How does a small protein grip the edge of a β-strand? Backbone groups along that edge need hydrogen-bond partners, while the surrounding side chains present a mixture of greasy and charged surfaces. That is the problem posed by a site on the Transport-associated OB type 2 domain-containing protein from unclassified Gemmatimonadota. All structures and binding effects described here are computed, and none has been measured.

The target's sequence is: MTHEQEEAFDLGDRVAVLNDGRLEQVGAADELYERPASLFVATFVGRANVVRGGGATARALGAHDGEVLVVRPERLRFADAGLPGTVRERRYTGAAAFYQVETERGERLEVLAGPEAARVGDRVYLEPAGVLTFPEERA

The starting binder, 63 residues long, is: MSEEEREEIREEAKKVARAVEEALKKGEEPRVEFTFPPDIVFLYINKDGSVYIFRSDGTLVSR

In silico complex, binder last:
Amino acid sequence: MTHEQEEAFDLGDRVAVLNDGRLEQVGAADELYERPASLFVATFVGRANVVRGGGATARALGAHDGEVLVVRPERLRFADAGLPGTVRERRYTGAAAFYQVETERGERLEVLAGPEAARVGDRVYLEPAGVLTFPEERA
Amino acid sequence: MSEEEREEIREEAKKVARAVEEALKKGEEPRVEFTFPPDIVFLYINKDGSVYIFRSDGTLVSR
């Protein structure tokens, strides 16, 4: 989602998401964010980590083969165990920070957490506090 | 994109917005036929009936 979309998202009363000539979902912005009807909506509305099944990252986050997980940055947390990674970037936003965490396979996951939750270079574990699950896309 | 294409997209978006609002007032699922270029993905519909129109890459097409 771009900066312009984020600004419009904050101002609009309803969002209609279109996909391939179809009205995919209509609702309030928070409804589309919290309960997207499809992977398509989940990936275009708000920030999302998209993890496809069949790999170690997906399995660590609870996905099976043939599934795609969407995990919002605020639904990943630093933990004592779980998916291992390394903090590569930190972007301060005031009361919080966005962290880019690189998995052992080189995937980048975005985590929203307290501004002092981690430092660049830290080895960390991630655990989900909620995931959205979708079947793999249809042609 | 030409200004004619932009106006056509704007008019189509208003049609969709009206159909959505009418369906929701009745407590029904919106059903509307429309024609957009395939990269038009988001319509943000304001209470005053104005619509923000975005491509899949997030660029604003029209208001």

At the start, binder V41, L43 and I45 form backbone hydrogen bonds along the target stretch from D13 to L18. Between them, binder F42 and Y44 rest against the target's strand and nearby helices, while a binder loop carrying F34 and F36 covers target L18. Each mutant is made from the running best, which is initially this design.

How would you describe the impact of V41T on binding? Positive, the prediction says. Threonine keeps valine's backbone hydrogen bond with target L18 and its contact with target F40, so the contacts do not explain the gain. Both residues are β-branched and suit a strand, and the hydroxyl may be more comfortable where water can reach it. This mutant becomes the running best.

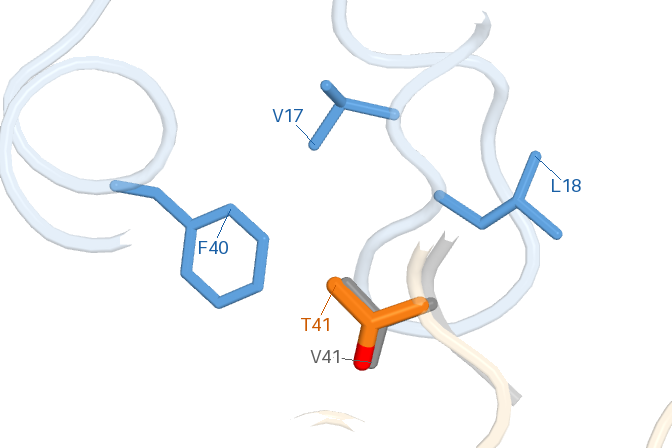
V41T is shown beside target V17, L18 and F40, with the old side chain gray, the new one orange and target residues blue. Here and below, any dashes link polar atoms that lie close in one sampled model; the text follows the consensus of the predictions, so the two can differ.

Is complex formation favoured or disfavoured by L60F? Neither, as modelled. Phenylalanine lies against target E4 just as leucine does, and a carboxylate offers a larger hydrophobe little. Binder E21 loses its salt bridge with target R14, and binder G58 its hydrogen bond to target T2, at no evident net cost. The change is not kept.

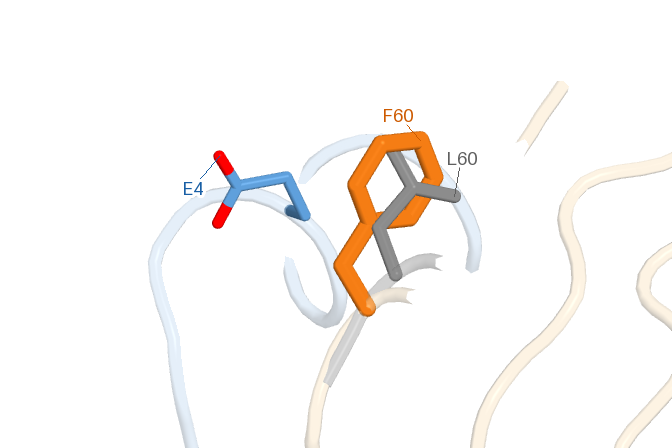
L60F is shown beside target E4.

Do F42M and I45R together strengthen binding? No, predicted binding gets far weaker, and the binder cannot be placed reliably on the target. In the running best, F42 contacts target V17 and F44, while binder I45 lies against target R14. An arginine there may repel R14, and methionine gives up a flat ring, but either change could be responsible. Both are dropped.

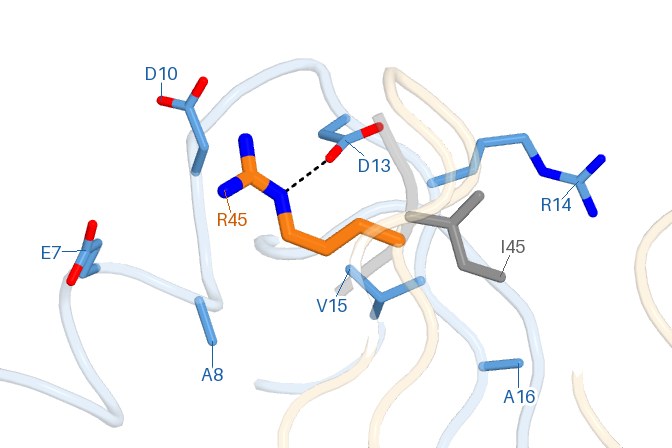
I45R is shown with target residues including D13, R14 and A16.

Imagine a binder that differs from the running best only by T41D and Y44W. How would its affinity compare? It is expected to be lower, so neither change stays. Tryptophan keeps tyrosine's contacts with target A8, F9 and V15, adding G12 and a hydrogen bond to the A8 backbone. Binder D41 still pairs with target L18 but shifts from target F40 to F44, and binder L43 loses touch with L18. Aspartate's poor fit to strands or tryptophan's bulk may outweigh the added contacts.

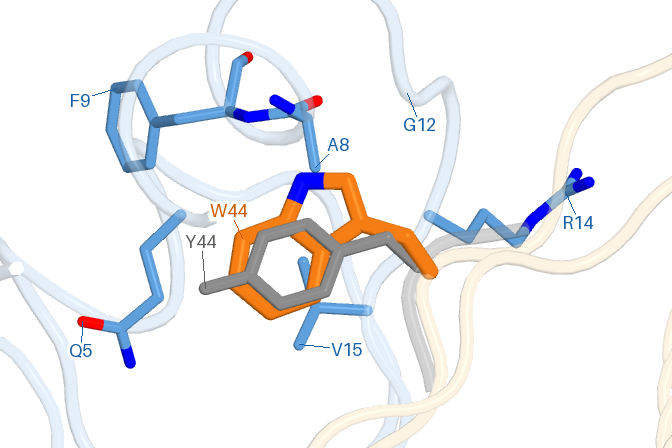
Y44W is shown with target residues including A8, F9, G12 and V15.

Is the F34E mutant a stronger or weaker binder than the running best? Stronger, by prediction. Phenylalanine covers target L18, G21, R22 and L23, whereas glutamate only grazes G21. Its neighbours take over, however: binder V32 meets target L23, binder T35 meets target R22, and binder F36 gains a backbone hydrogen bond with target G21. The loop apparently settles better without the ring, even though binder P30 leaves target L23 and binder E21 loses its salt bridge. F34E is carried forward.

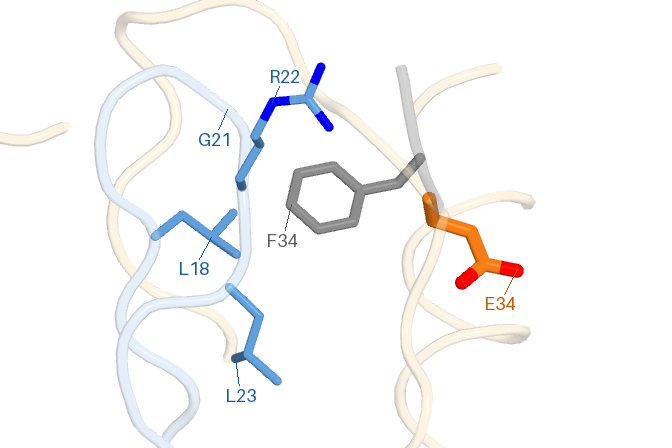
F34E is shown beside target L18, G21, R22 and L23.

Does the mutant with E12K and N46R bind more tightly than the running best? Yes, it is computed to bind more tightly, and both changes are kept. Binder position 12 has no lasting target contact before or after. At binder position 46, a hydrogen bond to the backbone of target G12 gives way to salt bridges with target D10 and D13. Binder F42 also trades target V17 for M1, Q5 and V15, while binder Y44 lets go of target Q5 and A8. Charge pairing with the acidic loop is the likeliest explanation, though neither change is tested alone.

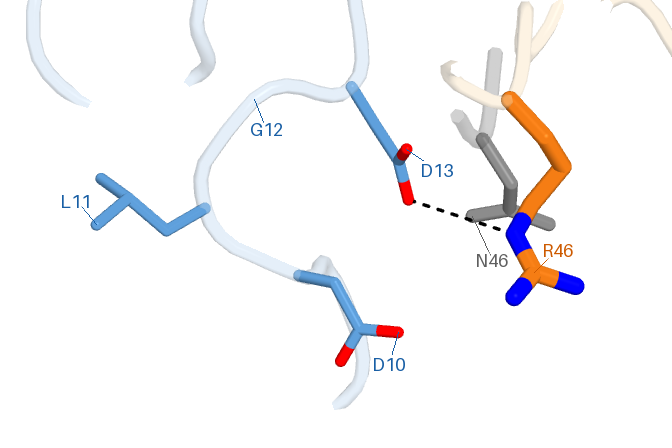
N46R is shown beside target D10, L11, G12 and D13.

What impact do L43K and K47S have on binding? A strongly negative one, the model suggests, with no dependable arrangement of the complex. Binder L43 sits in the middle of the paired strand, against target A16 and L18, where lysine would probably bury a charge. Binder K47 bonds to target D13 through its backbone, which serine could also do, though its charge may matter too. The effects cannot be separated, and both changes are discarded.

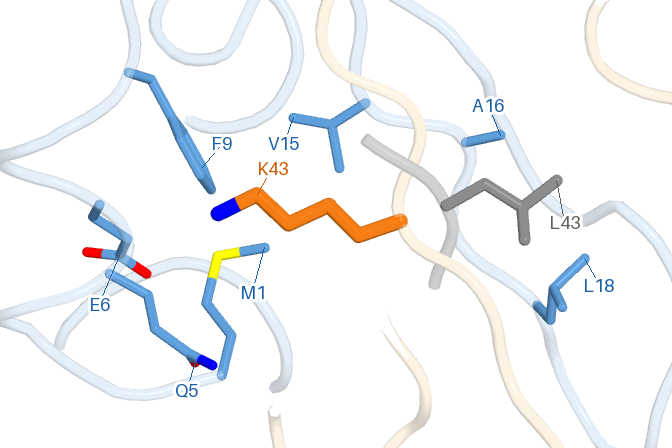
L43K is laid onto the earlier design's pose, with target residues including V15, A16 and L18.

Is complex formation favoured or disfavoured by V32M with E34R? It is predicted to be heavily disfavoured. Methionine still contacts target L23, and arginine only brushes target G21 and R22. Binder T35 loses target R22, and binder F42 loses target Q5. A positive charge near R22 might unsettle the loop, but so might the longer methionine. The running best stands.

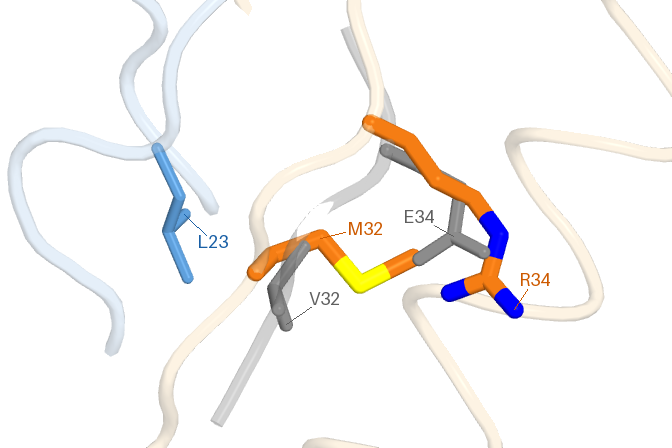
V32M and E34R are shown with target L23.

Do I40L and I45M strengthen the binder's hold? No, modelled binding gets weaker. At binder position 40, a firm contact with target L18 becomes marginal, and binder L43 loses L18 as well. Binder M45 keeps the backbone bond and packing with target R14 and also reaches target A16. Both changes remove β-branching, which may help hold this segment extended, so hydrophobic residues need not be interchangeable. Neither is retained.

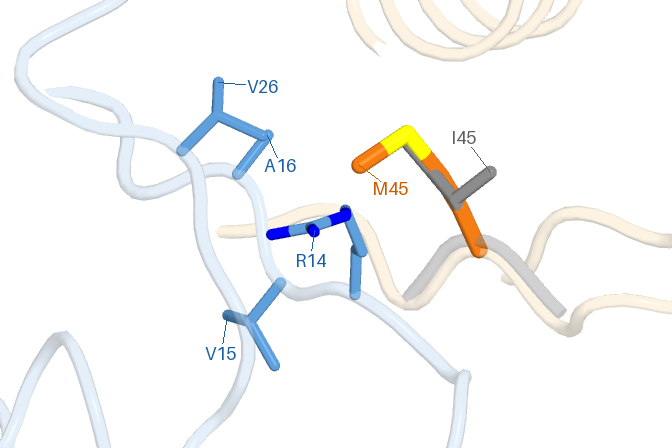
I45M is shown beside target R14, V15, A16 and V26.

Suppose F36N is the only difference from the running best. How would affinity compare? It is expected to be far lower, and no trustworthy bound structure emerges. Binder F36 lays its ring on target L18 while its backbone bonds to target G21. A small polar amide is a poor cover for leucine, and losing that cover plausibly frees the loop. Phenylalanine stays.

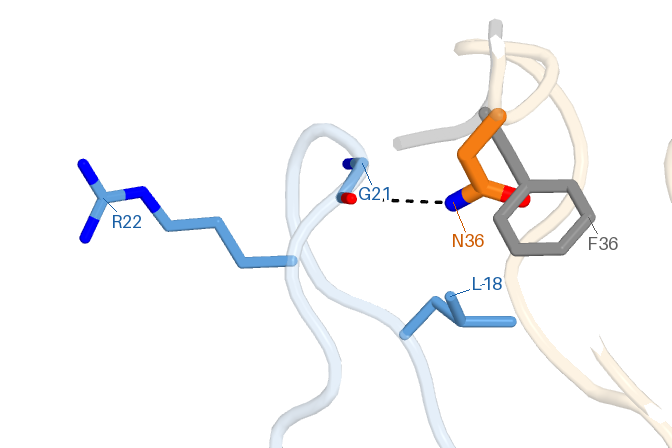
F36N is shown with target L18, G21 and R22.

Is the P38A mutant a stronger or weaker binder? Neither; it is predicted to be on par with the running best. Proline and alanine both just skim target D20 and G21, and the loop does not seem to depend on proline's rigidity here. The change is left out.

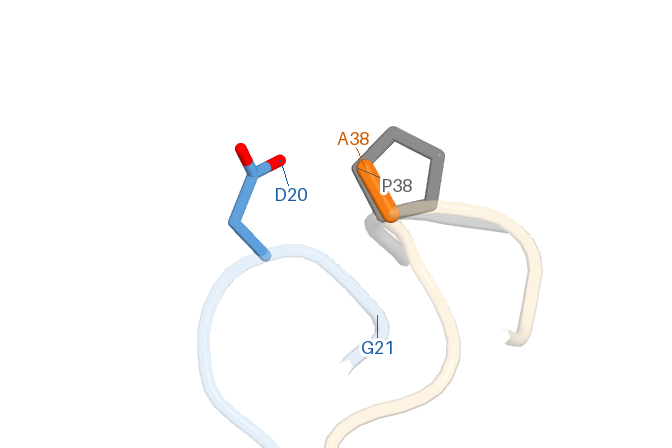
P38A is shown beside target D20 and G21.

Does the I45Y mutant bind more tightly? No, computed binding is far weaker. Tyrosine stays against target R14 and adds a backbone bond with target D13, and binder E21 regains its salt bridge with R14. However, binder P30 loses target V26, and binder F42 slides from target M1 and V15 to V17. The large ring may shift the whole binder, although the contacts alone hardly account for so large a drop. Isoleucine is retained.

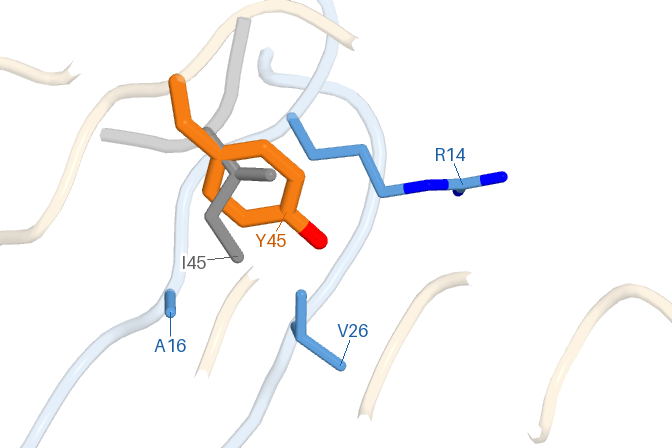
I45Y is shown beside target R14, A16 and V26.

How would you describe the impact of F36L? Negative, according to the prediction. Leucine preserves the contact with target L18 and the backbone bond with target G21. Around it, binder T35 swaps packing against target R22 for a hydrogen bond and meets G21, binder P30 replaces V32 on target L23, and binder I40 loses L18. Leucine fares less badly than asparagine, suggesting that greasiness helps here and that the ring's size or shape adds more. The change is dropped.

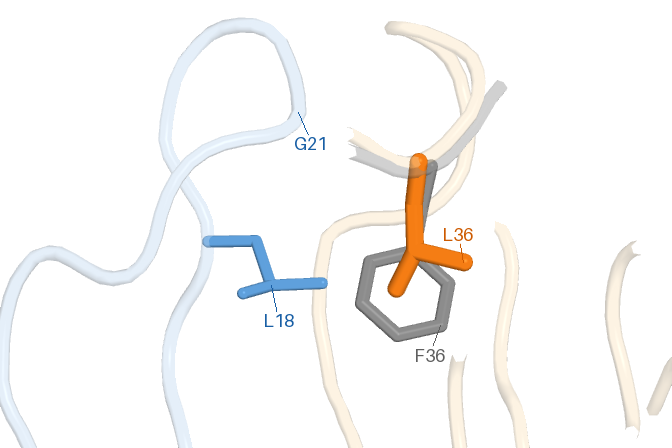
F36L is shown beside target L18 and G21.

Does D39E favour or disfavour complex formation? Neither; modelled formation is essentially unaffected. The charge is the same, and neither side chain makes a persistent contact with the target. The running best keeps aspartate.

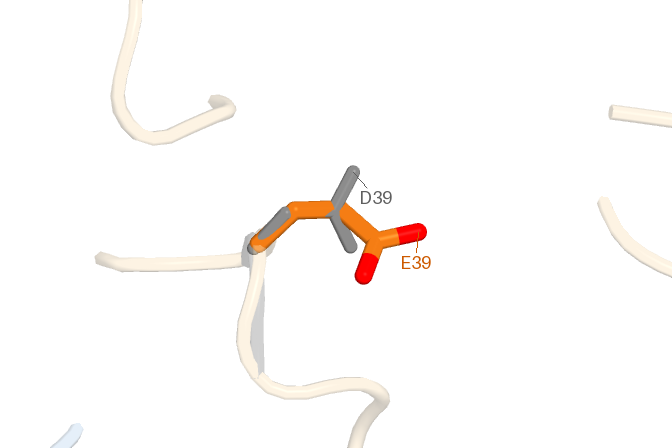
D39E is shown with no target residue near enough to draw.

Does F42W strengthen binding? No, predicted binding stays about the same. Tryptophan keeps target M1, V15 and F44 and exchanges target Q5 for F9, so this patch seems to accept either aromatic residue. Binder L43 loses target L18 here too, which warns against blaming that loss alone in earlier mutants. F42W is not adopted.

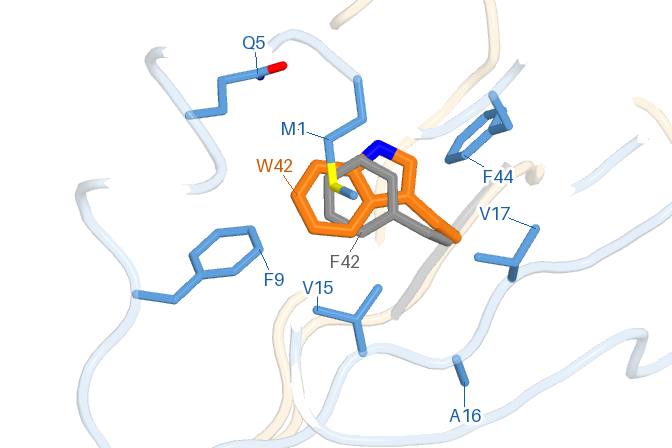
F42W is shown with target residues including M1, Q5, F9, V15 and F44.

Picture the running best with I40K and Y44L. How would its affinity compare? It is predicted to be much lower, with no convincing placement on the target. Binder I40 touches target L18, an unpromising partner for a charged lysine. Binder Y44 rests against target F9 and D13 and hydrogen-bonds to D13 and the backbone of target D10, which a leucine side chain cannot do. Either loss could matter, and both changes are rejected.

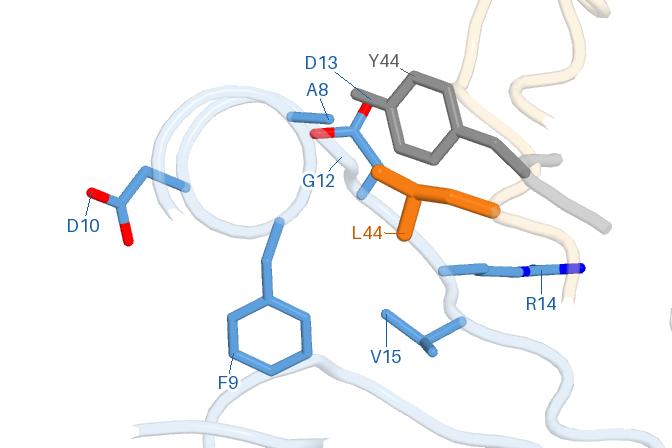
Y44L is shown with target residues including F9, D10 and D13.

Is the E7R mutant stronger or weaker than the running best? About on par, as computed. This position in the binder's helix makes no stable target contact with either charge, which probably explains why the reversal matters so little. It is not carried forward.

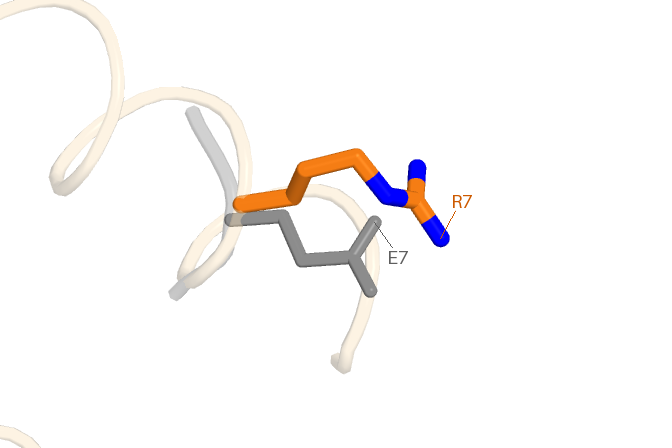
E7R is shown with no target residue close enough to draw.

Does the P38L mutant bind more tightly? No, expected binding is essentially unchanged. Leucine makes fuller contact with target D20 than proline does, but a hydrophobe probably earns little against an aspartate. Proline remains.

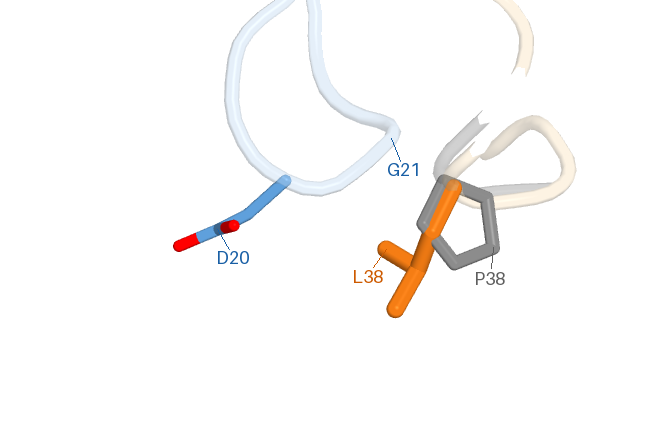
P38L is shown beside target D20 and G21.

The best design overall carries E12K, F34E, V41T and N46R. It is predicted to bind far better than the starting design, and its interface is modelled with confidence.

Its sequence is: MSEEEREEIREKAKKVARAVEEALKKGEEPRVEETFPPDITFLYIRKDGSVYIFRSDGTLVSR

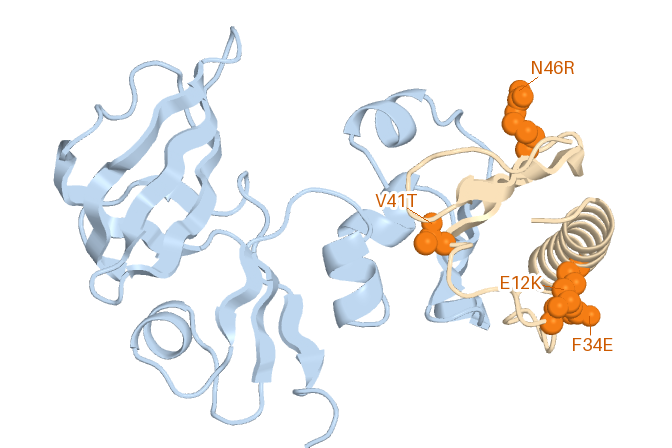
The whole final complex is shown with the target pale blue, the binder pale orange and the side chains that differ from the start as orange spheres.

The predictions favour a binder strand whose positions 41, 43 and 45 pair with the backbone of target L18, A16 and R14. Along that binder strand, they prefer threonine to valine at 41 and accept phenylalanine or tryptophan at 42. Isoleucine does much better than tyrosine at 45. Evidence from paired changes also supports leucine at 43, tyrosine at 44, and arginine at 46 facing target D10 and D13.

In the binder's loop, the predictions favour phenylalanine at 36 to cover target L18, probably helped by isoleucine at 40, and glutamate over phenylalanine at 34. Binder positions 7, 38, 39 and 60 are indifferent to the changes tried. The clearest things to avoid are a smaller or polar side chain at 36 and a bulky ring at 45. Mutants with a positive charge at binder position 34, 40, 43 or 45 also fare far worse, though each carries another change, so added positive charge at the interface looks best placed opposite the target's acidic loop.